# Minibinder variants against an Oscillatoriales histidine kinase

The target is a response regulator receiver sensor signal transduction histidine kinase from Oscillatoriales.

Target sequence: MNQDIISSHSNLLIVDDEPDNIRVLSALLNQQGYYVRKAINAPMAMIAIESLKPDVILLDIRMPGVNGYELCRQLKSNLETHEIPIIFISALNQIEDIMQAFSAGGVDYITKPFKVDEVLARVKNQLTICNLKKKLMEQNQQLLQQN

Starting binder sequence: SKNPLPKDPAEFLANIRKALGGNSDDLPDEFSEAQKKLLAELLQVISPESYDEFVEAFKEVKELRDKNPDEYAGVTNEALVDVMFALLRLYASR

This is the structural model for those sequences.
Amino acid sequence: MNQDIISSHSNLLIVDDEPDNIRVLSALLNQQGYYVRKAINAPMAMIAIESLKPDVILLDIRMPGVNGYELCRQLKSNLETHEIPIIFISALNQIEDIMQAFSAGGVDYITKPFKVDEVLARVKNQLTICNLKKKLMEQNQQLLQQN
Amino acid sequence: SKNPLPKDPAEFLANIRKALGGNSDDLPDEFSEAQKKLLAELLQVISPESYDEFVEAFKEVKELRDKNPDEYAGVTNEALVDVMFALLRLYASR
């Protein structure tokens, strides 16, 4: 069987232009058994999303070119991608930055430097919600078929 | 000396409304069960000093949205609750 053993596991996309951030987050999240993909800018992120829709995106705010807020707004304005939960990652922790993250459509906000337990908890929370939504959709389809 | 820790979600909402000047239209009448669980967990670990700072930070959020409605148009009443919990988590982690 050619199916990847991790294909039944949640898939994550990390969008960050800093290689050290990508390396640390990827290693941490891979150890949890997640399928982790990486993008260093918004164009690469869009290609990755179009190739395979992620269950959760971890999105750095400050990137050259299209920043994280702009990318989030683009994803939230598109019917194909607006349901993907986006967790922002930033060195910024001022009230205005948090407000802008949620105003753009983010579902959560993680500050740098990373606290391992916080990153894992935030990602797990969003994946749990995603899996519950999938289970509800399956149950609704089963109920419609019974009738 | 400033903001006693609330004992339950209803008291939390009442205290936050009071801190915002009594207008309740921005906040829900009641949290979801998931939100109540999260709130209980955060209130269990937050210090009274950090809770005071959280309350002041959330008052500033309300003021910023009210004074800059075009800039923060995306901070709907639903998103305002998300901001509130994000701030509470931030101050609870100190």

All structures and effects on binding described here are computed, and none has been tested experimentally.

## Lysine in place of Val61, tyrosine in place of Val83

The first design changes two binder valines: Val61 in helix 3, which rests on target Met99, and Val83 in helix 4, which rests on target Phe102. The predicted loss is large, and the starting binder remains the current lead. The variant cannot be placed reliably on the target. A charge and a bulky ring may both suit this nonpolar patch poorly, but their effects are not separated.

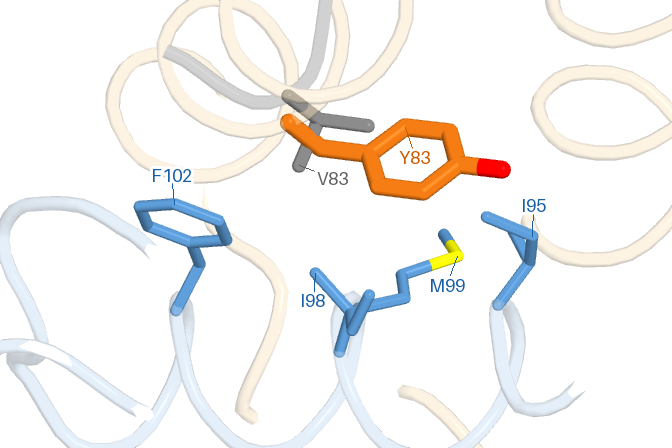
Tyrosine (orange) in place of binder Val83 (gray), with target Ile95, Ile98, Met99 and Phe102 (blue). The close-ups each come from a single predicted structure, whose polar contacts are dashed; only those that persist from model to model count as bonds in the text.

## Serine in place of Gly74

Serine replaces binder Gly74, a loop residue whose backbone hydrogen-bonds to target Ser103. This design is inferior by the score. Ser74 bonds to the backbone of Ser103, and binder Glu71 and Tyr72 also gain contacts with that residue, so the contacts do not explain the loss.

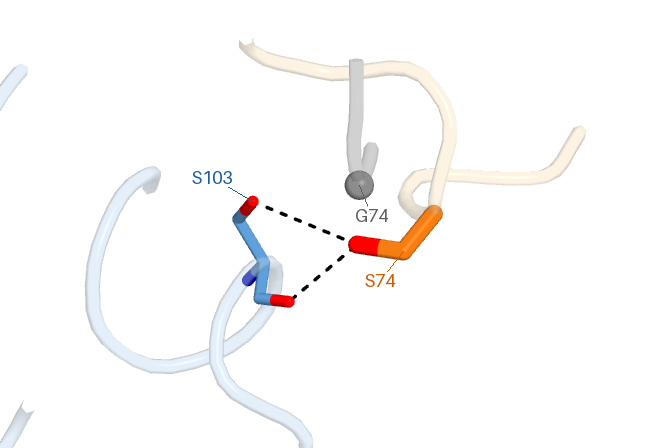
Serine in place of binder Gly74, with target Ser103.

## Leucine in place of Glu60, valine in place of Glu71

Two binder glutamates become nonpolar: Glu60 in helix 3 lies against target Ile95, while Glu71 in the loop grazes target Gln100. The modelled interaction gets weaker. Leu60 keeps the Ile95 contact and Val71 only brushes target Ser103, suggesting that the added hydrophobic surface finds little new to cover.

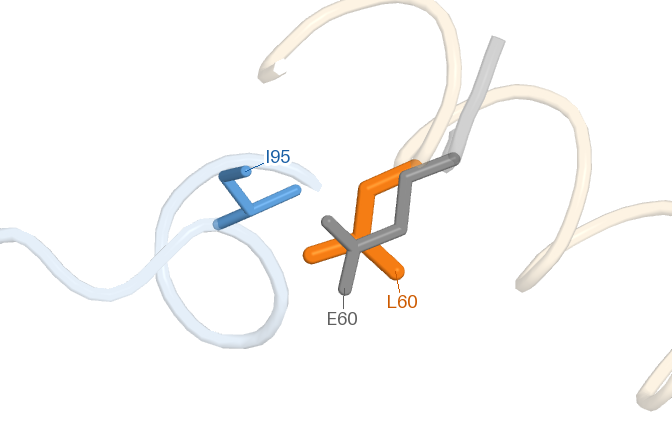
Leucine in place of binder Glu60, with target Ile95.

## Glutamate in place of Leu64, alanine in place of Gly74

Binder Leu64, in helix 3, sits against target Glu96 and Met99, and Gly74 bonds to target Ser103. Mutating both is computed to be strongly unfavorable, and no dependable binding arrangement emerges. Repulsion between Glu64 and target Glu96 is a plausible cause, although the loop mutation may contribute.

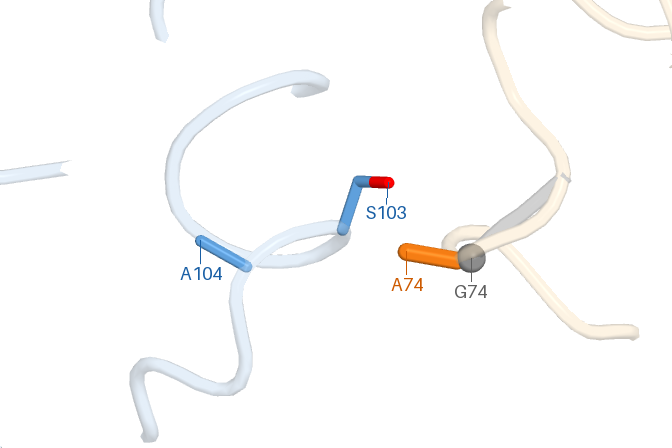
Alanine in place of binder Gly74, overlaid on the earlier design's pose, with target Ser103 and Ala104.

## Alanine in place of Leu90

This mutation shortens binder Leu90, a helix 4 residue in marginal contact with target Asn93 and Ile98. The result is a predicted loss, and the binder's placement becomes uncertain. Leucine may fill space or support its helix more than those light contacts suggest.

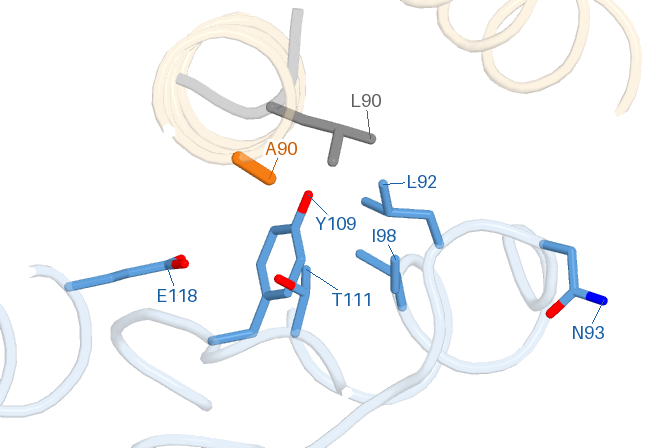
Alanine in place of binder Leu90, with target residues including Asn93, Ile98 and Thr111.

## Tyrosine in place of Arg89

In helix 4, binder Arg89 forms a salt bridge with target Asp108 while lying against the like-charged target Arg122. With tyrosine there, the design is far inferior by the score and has no well-defined docking position. A neutral ring cannot form the salt bridge, which probably matters more than any repulsion it relieves.

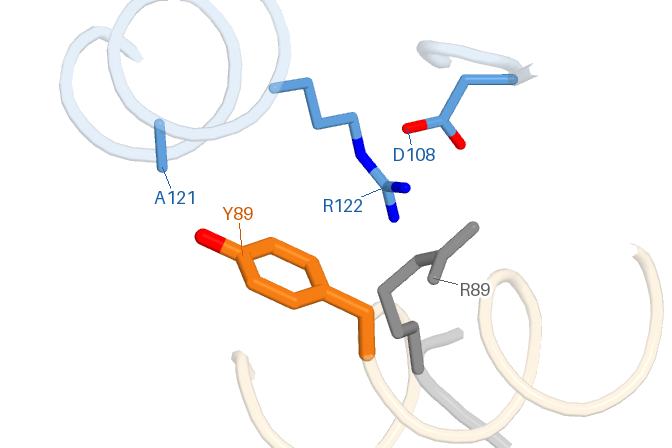
Tyrosine in place of binder Arg89, with target Asp108, Ala121 and Arg122.

## Aspartate in place of Leu38, asparagine in place of Gly74

Binder Leu38, in helix 2, has no consistent target contact, whereas Gly74 has its backbone bond to target Ser103. Together the mutations bring a large predicted gain, and this design becomes the current lead.

Asp38 forms a salt bridge with target Arg122, and binder Arg89 gains one with target Glu118. Asn74 lies against Ser103 and bonds to its backbone, while binder Glu71 and Tyr72 also engage that serine. An acid beside Arg122 may offset the positive charge near Arg89, though this design alone cannot apportion the credit.

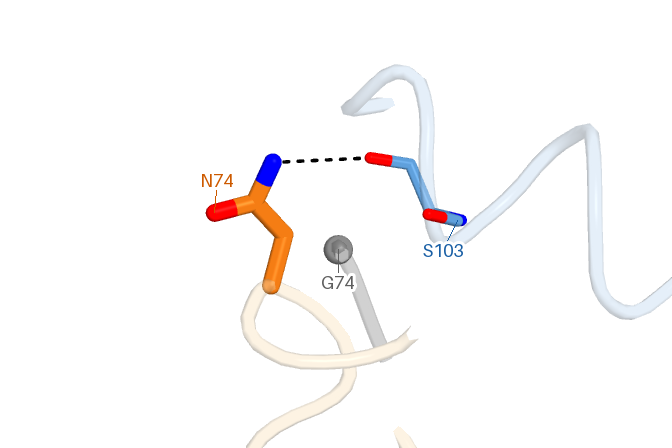
Asparagine in place of binder Gly74, with target Ser103.

## Alanine in place of Val61

Binder Val61, which contacts target Met99, is trimmed to alanine. The modelled interaction gets stronger, and Ala61 joins the current lead. It still touches Met99, so a small, helix-favoring side chain may let the surfaces settle together more easily than branched valine does.

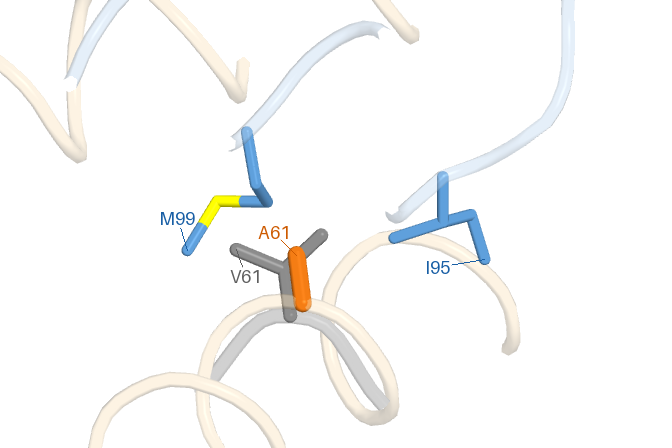
Alanine in place of binder Val61, with target Ile95 and Met99.

## Glycine in place of Asn74

Binder Asn74, which touches and hydrogen-bonds to target Ser103, returns to glycine. The design is about level by the score, and the current lead keeps asparagine. Gly74 only skims target Phe102 and Ser103, while binder Val75 picks up target Met99. Asparagine thus appears dispensable, pointing to Asp38 as the main source of the pair's earlier gain.

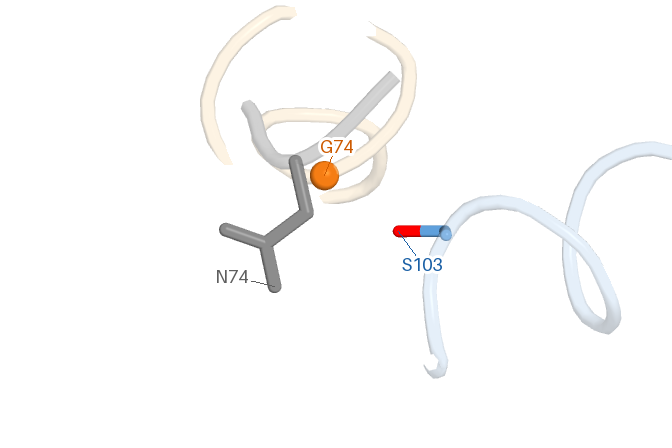
Glycine in place of binder Asn74, with target Ser103.

## Leucine in place of both Arg65 and Glu71

Binder Arg65, in helix 3, just reaches target Met99, and Glu71 bonds through its backbone to target Ser103. Leucines at both positions are computed to be unfavorable. Leu71 retains the backbone bond, and Leu65 settles on Met99, but binder Leu64 loses that contact and binder Glu60 approaches the like-charged target Glu96. The new packing seems to displace the old rather than add to it.

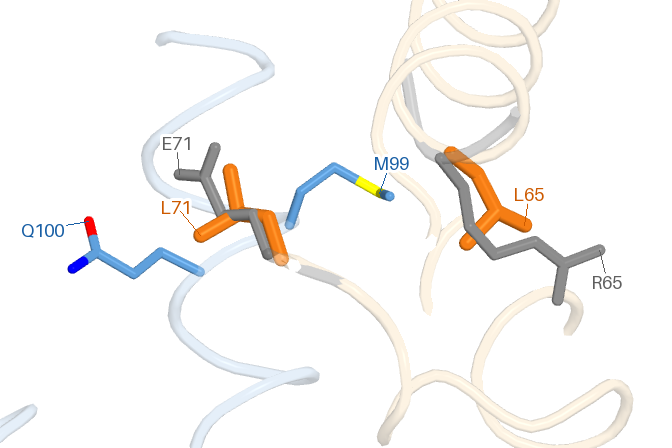
Leucines in place of binder Arg65 and Glu71, with target Met99 and Gln100.

## Glutamate in place of Asp38, leucine in place of Val83

In the current lead's model, binder Asp38 makes only faint contact with target Arg122, and Val83 rests on target Met99 and Phe102. Lengthening both side chains yields a predicted loss. Yet Glu38 forms a salt bridge with Arg122, Leu83 adds target Ile98, and binder Leu87 reaches target Ile95. Binder Glu60 again nears target Glu96, and that repulsion may offset the additions.

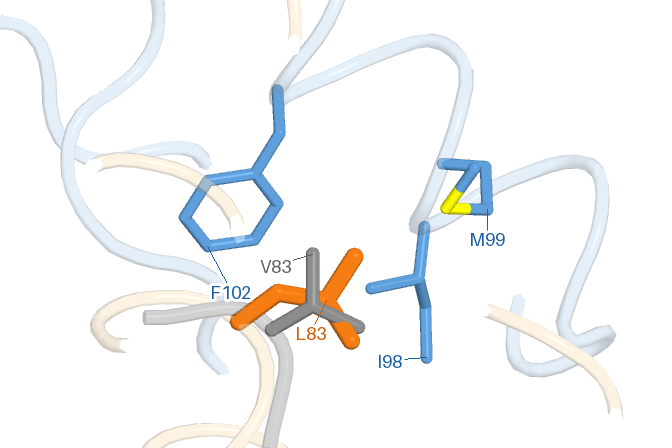
Leucine in place of binder Val83, with target Ile98, Met99 and Phe102.

## Leucine in place of Ala57, glutamine in place of Glu71

Binder Ala57, in helix 3, meets target Ile95, while Glu71 holds its backbone bond to target Ser103. The doubly mutated design is inferior by the score. Both contacts persist, and binder Ala61 and Leu87 also reach Ile95, leaving the loss without an evident cause in the contacts.

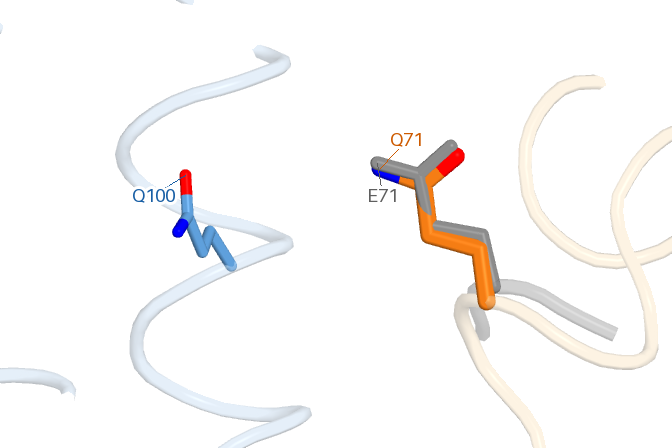
Glutamine in place of binder Glu71, with target Gln100.

## Leucine in place of Val83, threonine in place of Ser93

Both mutations fall in binder helix 4, where Val83 contacts target Met99 and Phe102 and Ser93 lightly touches target Lys115. The modelled interaction weakens. Leu83 again adds target Ile98 and the Thr93 backbone bonds to Lys115, but binder Asn74 loses its bond to target Ser103. Both designs carrying Leu83 lose ground, suggesting that it is too bulky, although neither isolates it.

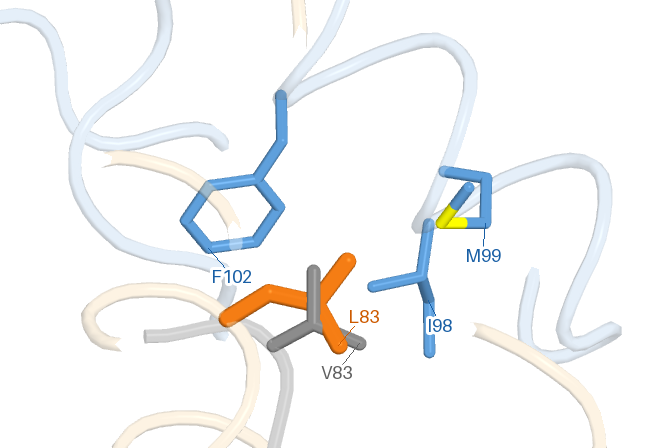
Leucine in place of binder Val83, beside target Ile98, Met99 and Phe102.

## Glutamine in place of Glu60, glycine in place of Asp82

This design removes two binder acids that face nonpolar target residues: Glu60 against Ile95, and Asp82, in helix 4, against Phe102. The pair is computed to be favorable and enters the current lead. Gln60 stays on Ile95, Gly82 hardly reaches Phe102, and binder Leu90 now rests on target Asn93. Shedding charge may make this surface easier to bury and avoid repulsion from target Glu96, but either mutation could be responsible.

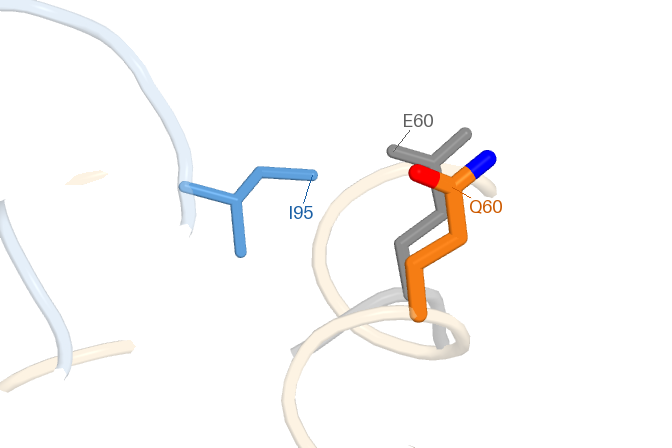
Glutamine in place of binder Glu60, with target Ile95.

## Leucine in place of Ala57, glycine in place of Ala79

Two binder alanines change: Ala57, against target Ile95, and Ala79 in helix 4, against target Phe102. A predicted loss follows. Both new residues make only glancing contact. Although binder Ala61 gains Ile95, Gln60 leaves it, Leu64 leaves target Met99, and Asn74 loses its bond to target Ser103. Leu57 may push helix 3 out of position, while glycine removes a methyl group from beside Phe102.

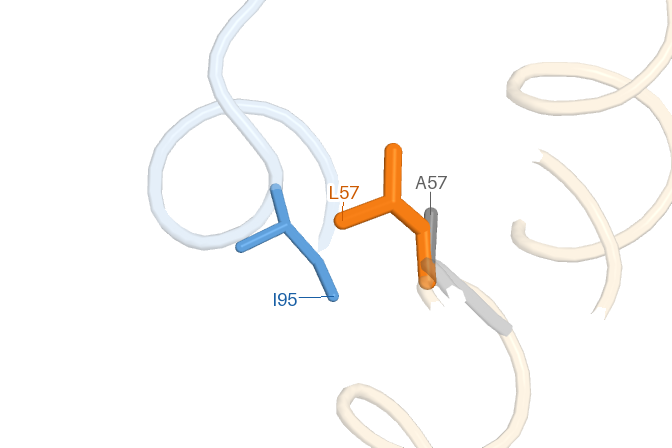
Leucine in place of binder Ala57, with target Ile95.

## What the target wants from a binder

The best design carries Asp38, Gln60, Ala61, Asn74 and Gly82. It is far superior to the start by the score, and its interface is confidently predicted.

Final binder sequence: SKNPLPKDPAEFLANIRKALGGNSDDLPDEFSEAQKKDLAELLQVISPESYDEFVEAFKQAKELRDKNPDEYANVTNEALVGVMFALLRLYASR

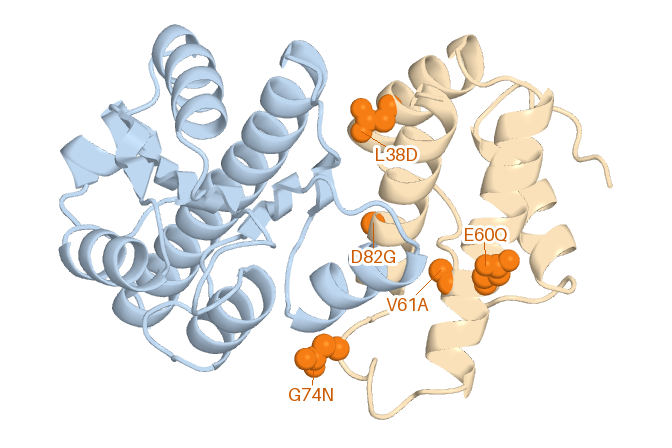
The final complex, with the target pale blue, the binder pale orange and side chains that differ from the start as orange spheres.

The predictions favor compact nonpolar side chains at binder positions 57, 61, 79 and 83, together with Leu64, over the target patch of Ile95, Ile98, Met99 and Phe102. They also favor neutral residues at 60 and 82, tested only as a pair, and Leu90 against target Asn93 and Thr111.

Complementary charges complete the modelled interface: binder Asp38 pairs with target Arg122, and binder Arg89 with target Asp108 and Glu118. In the binder loop, Glu71 hydrogen-bonds to target Gln100 and Ser103, and position 74 accepts asparagine or glycine.

The predictions argue against serine at 74, tyrosine at 89 and alanine at 90. Less certainly, because the evidence comes from paired mutations, they disfavor charge at 61 or 64, extra bulk at 57 or 83, and replacing Glu71.